Side-chain substitutions in a nanobody against a helix-turn-helix protein

The target was a helix-turn-helix protein from Polyangium: MSEHEKEPPSTPAVLTDEQAARVRERLERFARGTSVRIAARSLGYARRYMHAVIAGEIRPSVHFAAQVARVTRVDLAALLGLPGAAP

The starting nanobody, numbered sequentially along its chain, was: QVQLQESGGGLVQAGGSLRLSCAASGTTVSTNIMGWYRQAPGKEREFVAAILGPNVTLYADSVKGRFTISRDNAKNTVYLQMNSLKPEDTAVYYCAVERPGPSTGRDYAYWGQGTQVTVSS

Every structure and every effect on binding described here came from computation, not experiment.

Round 1 made three substitutions in the nanobody: I to V at position 33, L to R at 52 and G to P at 105. I33 had packed against target V62 and H63, L52 against V62 and L76, and G105 had grazed Y45, A46 and Y49. My read on this trio: probably a large loss in predicted affinity. No reliable complex emerged, so the start remained the working design. A charge on a hydrophobic patch may have been costly, as may a stiffened CDR3.

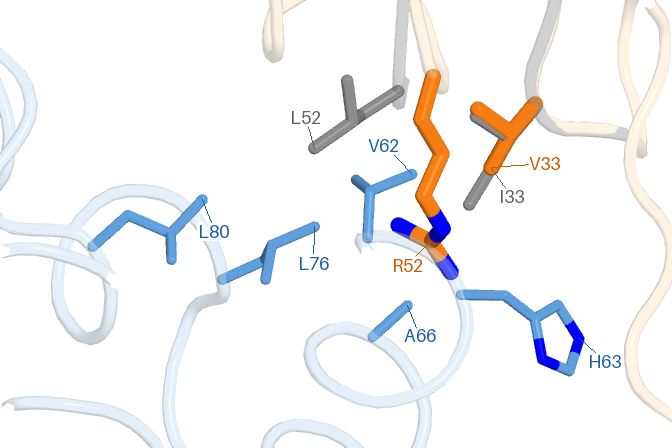
L to R at 52 and I to V at 33, overlaid on the earlier pose, with old side chains gray, new ones orange, and target residues including V62, H63 and L76 blue. Throughout, dashed lines are the polar contacts of just the one model drawn; the discussion ignores those that don't recur across predictions.

Round 2 changed P to V at position 100 and Y to V at 108, both in CDR3. P100 had rested on target H63, while Y108 had brushed P8 and T11. Of the two designs, the better predicted binder was the variant, which became the working design. V100 now lay against target Y45, and V108 only grazed P8. Nanobody V56 reached target A77, R106 reached Y49, and G105 formed a backbone hydrogen bond with A46, although I33 lost its packing with H63 and D107 with S61. Removing proline perhaps let the loop settle differently, but neither substitution was tested alone.

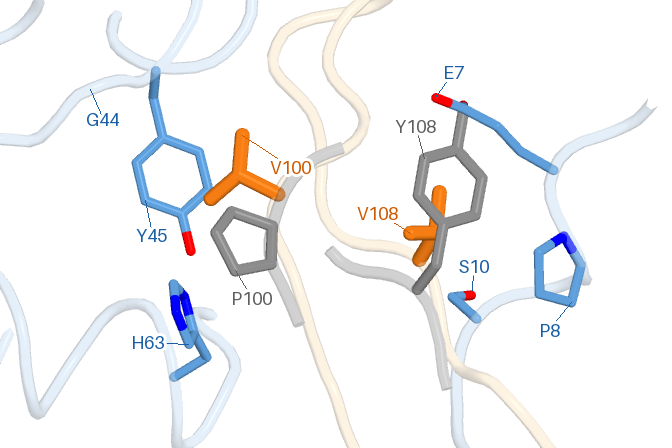
P to V at 100 and Y to V at 108, with target P8, Y45 and H63.

Round 3 tried V to L at position 56 and L to K at 58, CDR2 residues that had touched target A77 and L82, respectively. I'd call this pair a heavy loser for predicted binding. It gave no dependable structure and was dropped. Lysine plausibly suited the nonpolar L82 poorly, though extra bulk at 56 could also have mattered.

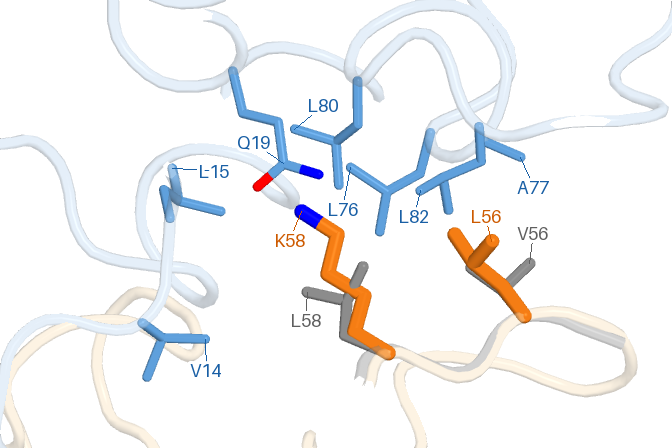
V to L at 56 and L to K at 58, overlaid on the earlier pose near target A77 and L82.

Round 4 changed I to N at position 33 and D to G at 107. I33 had contacted target V62, and D107 had hydrogen-bonded to Y45, Y49 and S61. Following these substitutions, the nanobody was predicted to bind far more weakly, and neither was kept. Its placement was uncertain, but glycine cannot replace side-chain hydrogen bonds, and polar asparagine was probably a poor partner for valine.

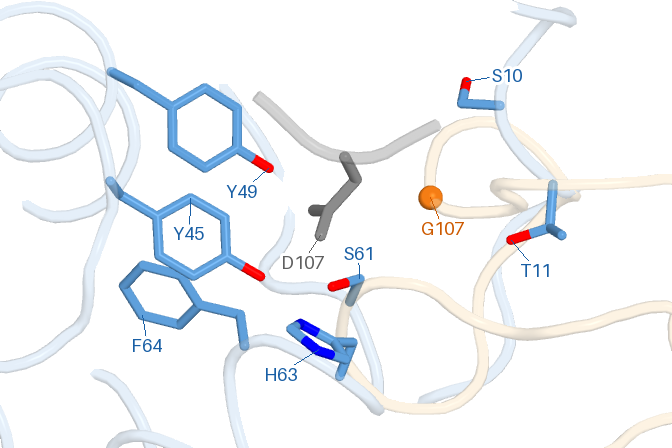
D to G at 107, overlaid on the earlier pose near target Y45, Y49 and S61.

Round 5 combined V to P at position 100 with S to Y at 103. V100 had leaned on target Y45, while S103 had no consistent partner. So, the variant versus the working design: the variant was expected to bind much more weakly, and was discarded. No trustworthy contacts were available to explain this. The starting design had accommodated P100, so proline could not simply be assigned the blame.

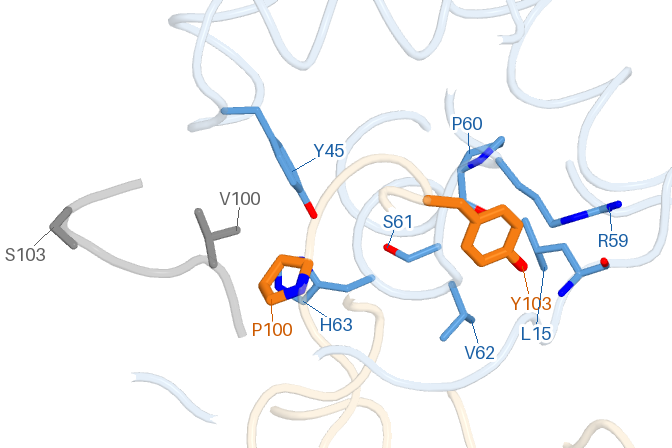
V to P at 100 and S to Y at 103, overlaid on the earlier pose near target Y45, S61 and H63.

Round 6 introduced P to E at position 54 and R to E at 106. P54 had made no lasting contact, whereas R106 had lain against target Y49. My read on the two glutamates: probably a steep drop in computed affinity. The variant had no well-defined binding mode and was set aside. Lost packing with the tyrosine or a looser CDR2 might have been responsible.

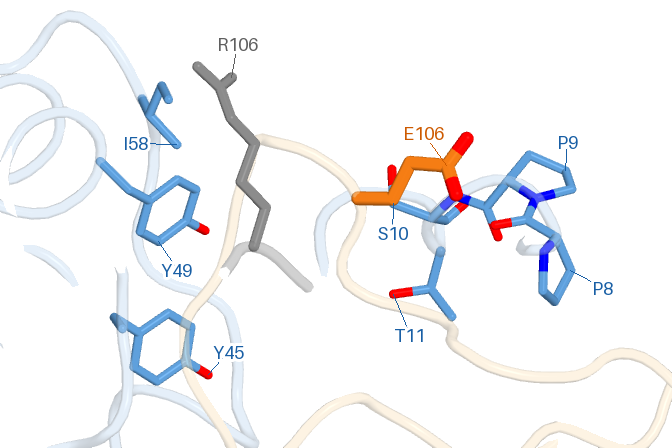
R to E at 106, overlaid on the earlier pose near target Y45 and Y49.

Round 7 paired R to E at position 106 with T to F at 57, where threonine had skimmed target L82. Of the two designs, the working design was by far the better predicted binder, and it stayed. Again the complex was unresolved. Two losses sharing E106 cast suspicion on that glutamate without isolating it.

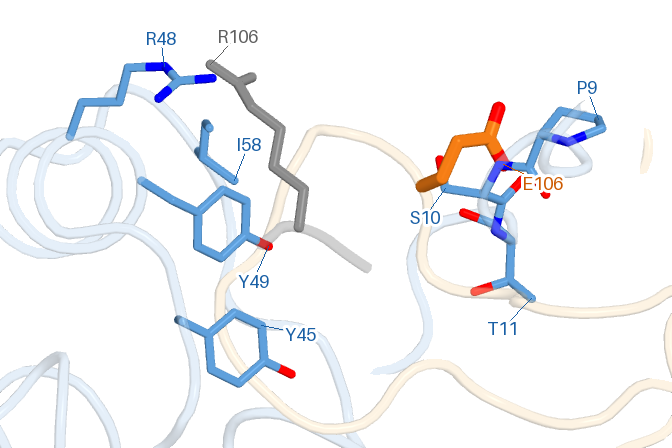
R to E at 106, overlaid on the earlier pose near target Y45, R48 and Y49.

Round 8 changed L to F at position 52 and A to G at 109. L52 had sat against target V62 and L76, and A109 had lightly touched P9 and T11. I'd call this combination a major loser for modelled binding. It yielded no credible arrangement and was abandoned. The ring may have been too large for that patch, or glycine may have made CDR3 too flexible.

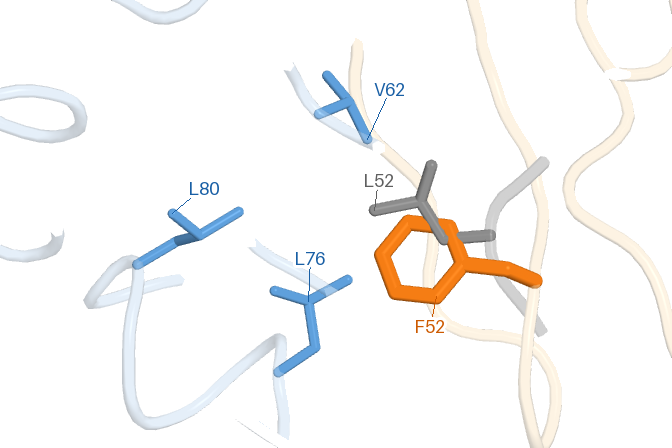
L to F at 52, with target V62, L76 and L80.

Round 9 tried L to S at position 58, which had contacted target L82, and S to G at 103, which had no regular contact. Following these changes, predicted binding was far weaker, and the working design stood. The modelled geometry was unreliable, but small, polar serine would likely have given up leucine's hydrophobic packing.

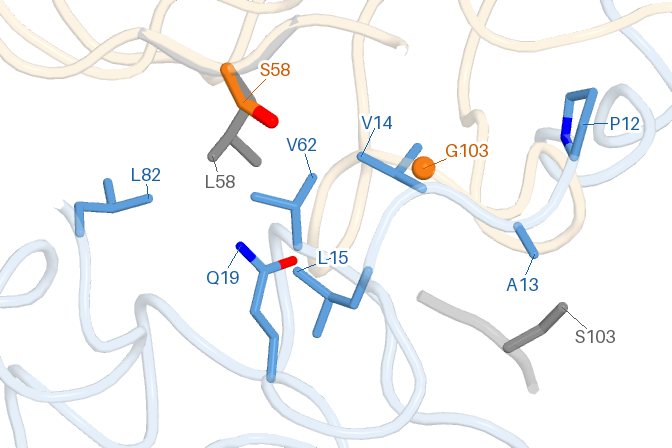
L to S at 58 and S to G at 103, overlaid on the earlier pose near target V14, V62 and L82.

Round 10 changed L to V at position 52 and L to I at 58. Between them, these leucines had covered target V62, L76 and L82. So, the variant versus the working design: the variant bound far more weakly in the prediction and was not adopted. No convincing complex showed why. Both substitutions preserved hydrophobicity, suggesting that side-chain shape mattered too.

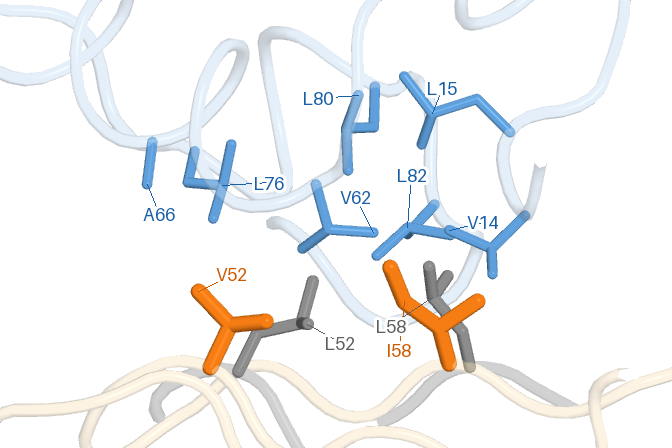
L to V at 52 and L to I at 58, with target V62, L76 and L82.

Round 11 brought in three aromatics: L to Y at position 52, S to Y at 103 and D to W at 107. L52 had met target V62 and L76, S103 nothing consistently, and D107 the hydroxyl-bearing Y45, Y49 and S61. My read on this set: probably a large loss in expected affinity. The variant could not be placed with confidence and was rejected. Crowding and the loss of aspartate's hydrogen bonds were both plausible causes.

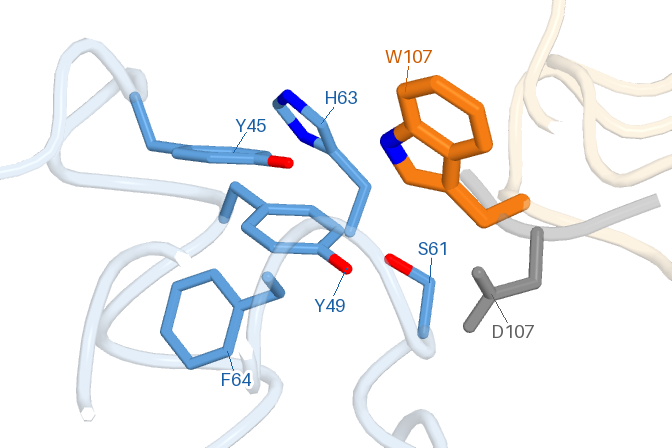
D to W at 107, with target Y45, Y49 and S61.

Round 12 changed I to A at position 33, beside target V62, and D to Y at 107, within that same hydrogen-bond cluster. Of the two designs, the much better predicted binder was the working design, which was retained. With no firm structure, I could only infer that alanine was too small or that tyrosine could not stand in for a compact carboxylate.

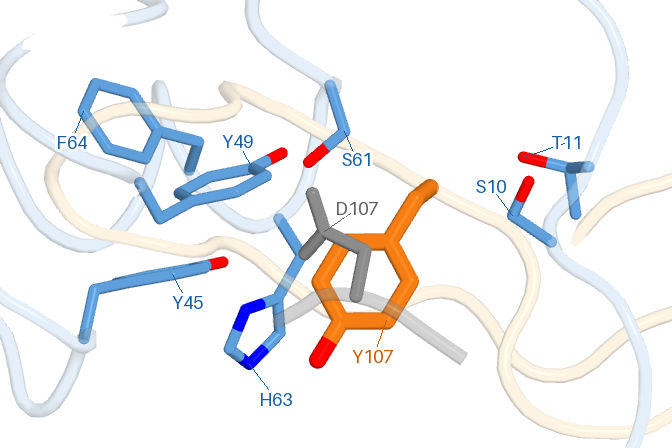
D to Y at 107, overlaid on the earlier pose near target Y45, Y49 and S61.

Round 13 combined E to I at position 98 with R to E at 106. E98 had packed against and hydrogen-bonded to target T11, and R106 had touched Y49. I'd call the pair a loser for predicted binding, by a wide margin. It produced no secure fit and was dropped. E106 was again a suspect, but isoleucine also removed a hydrogen-bonding group.

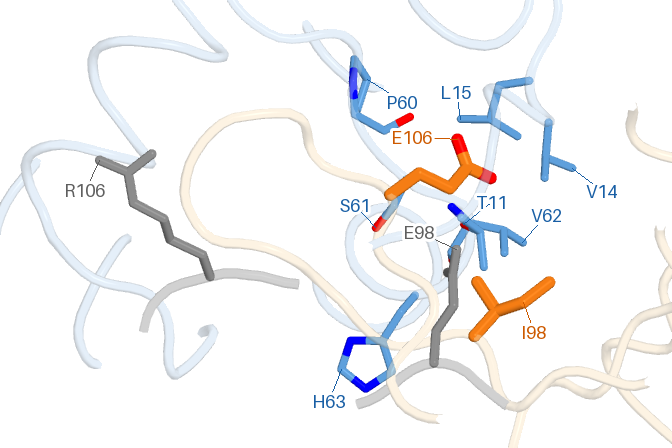
E to I at 98 and R to E at 106, overlaid on the earlier pose near target T11, V62 and H63.

Round 14 tried I to L at position 33, E to V at 98 and S to T at 103. I33 had engaged target V62 and E98 target T11, while S103 lacked a stable partner. Following these substitutions, the nanobody was expected to bind much more weakly, so none carried forward. Its contacts were uncertain, though a second loss with a nonpolar residue at 98 hinted that the glutamate mattered.

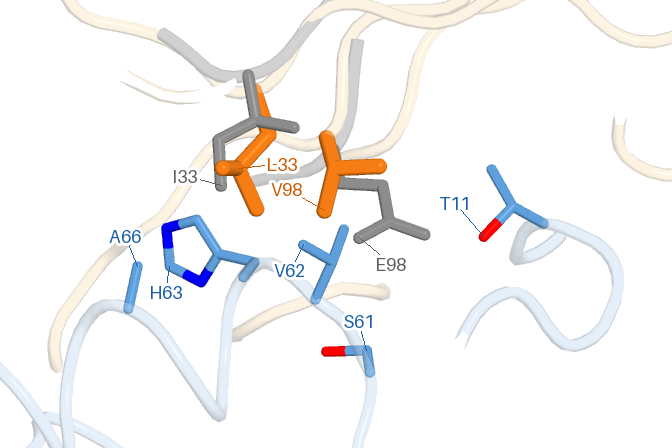
I to L at 33 and E to V at 98, overlaid on the earlier pose near target T11, V62 and H63.

Round 15 changed L to S at position 58 and D to F at 107. L58 had adjoined target L82, and D107 had bonded to Y45, Y49 and S61. So, the variant versus the working design: computed binding was far weaker for the variant, which was discarded. No clear complex formed in the model. Each substitution probably mismatched its surroundings, one putting a polar group by leucine and the other a nonpolar ring among hydroxyls.

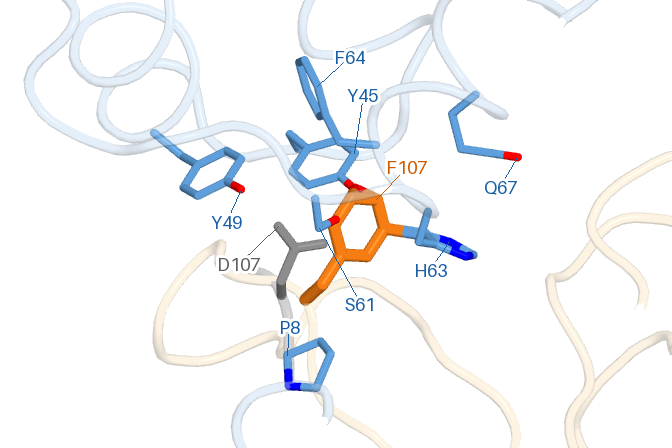
D to F at 107, with target Y45, Y49 and S61.

Round 16 made three CDR3 substitutions: R to L at position 106, V to Y at 108 and A to H at 109. R106 had packed against target Y49, V108 had grazed P8, and A109 had brushed P9 and T11. My read on these three: probably a gain in predicted affinity. The variant became the working design. L106 contacted both target R48 and Y49, the restored Y108 settled against P8, and H109 just reached T11. Nanobody E98 and V100 also gained packing with target H63, and D107 with Y49. Leucine may have supplied nonpolar surface while removing a positive charge near R48, though the credit belonged to the set.

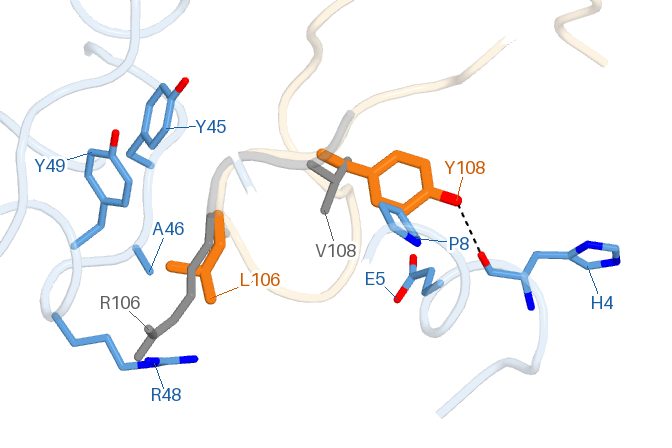
R to L at 106 and V to Y at 108, with target P8, R48 and Y49.

Round 17 tried T to N at position 57 and L to D at 106. T57 had skimmed target L82, and L106 had rested on R48 and Y49. Of the two designs, the better predicted binder was the working design, so it stayed. N57 still only grazed L82, while D106 formed a salt bridge with R48 but lost leucine's packing. The charge pair probably did not repay that loss and the cost of shedding water.

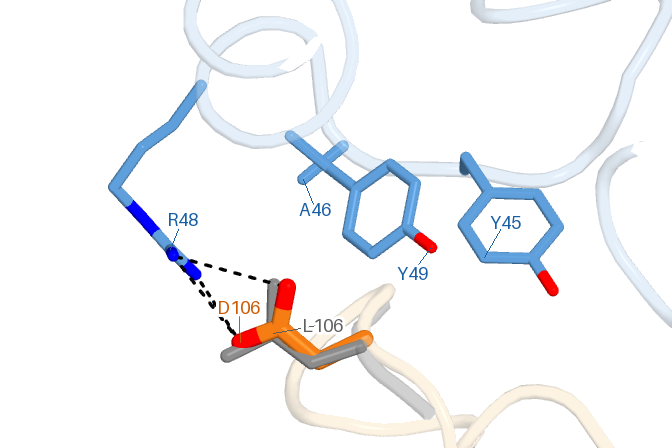
L to D at 106, with target R48 and Y49.

Round 18 changed I to V at position 33 and L to V at 52. At this stage I33 touched target V62 and H63, and L52 touched V62 and L76. I'd call this pair a winner for predicted binding, and it was kept. Both valines retained those partners, while nanobody L58 gained packing with target V62 and E98 a hydrogen bond to its backbone. The smaller side chains perhaps let the surfaces sit closer. Each had appeared in a losing variant, in rounds 1 and 10, so their value apparently depended on the accompanying residues.

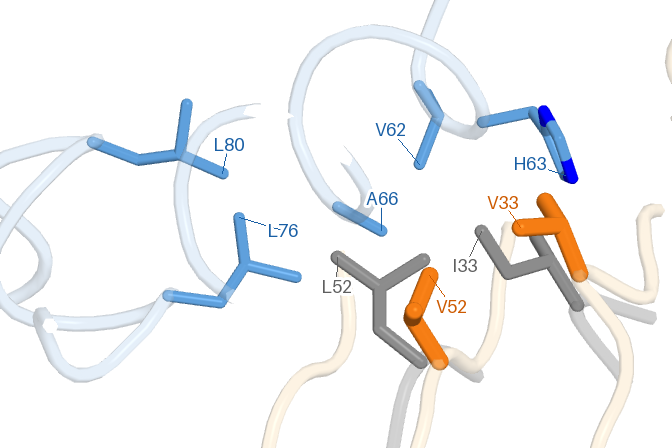
I to V at 33 and L to V at 52, with target V62, H63 and L76.

That variant was the best overall, with a confidently modelled interface and far better predicted binding than the start: QVQLQESGGGLVQAGGSLRLSCAASGTTVSTNVMGWYRQAPGKEREFVAAIVGPNVTLYADSVKGRFTISRDNAKNTVYLQMNSLKPEDTAVYYCAVERVGPSTGLDYHYWGQGTQVTVSS

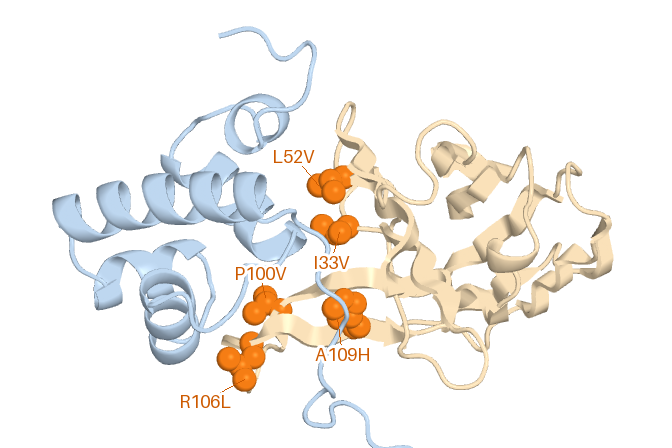
The whole final complex, with the target pale blue, the nanobody pale orange and side chains that differ from the start as orange spheres.

The predictions favored aliphatic side chains against the target's hydrophobic patch of V62, L76, A77 and L82, supplied by nanobody V33, V52, V56 and L58. Framework Y37, R45 and F47 covered target P12 and V14, though they were never varied. In CDR3, the favored pattern mixed hydrogen bonding with packing: E98 bonded to the backbone of target V62 and H63, D107 to Y45, Y49 and S61, and the G105 backbone to A46, while V100 lay against Y45 and H63, L106 against R48 and Y49, and H109 against T11.

The predictions disfavored variants with aromatic or charged residues at nanobody position 52, acidic residues at 106, or replacements for L58, E98 or D107. Because substitutions always came in groups, these preferences remained inferences, but they pointed toward compact hydrophobic packing around two preserved, hydrogen-bonding carboxylates.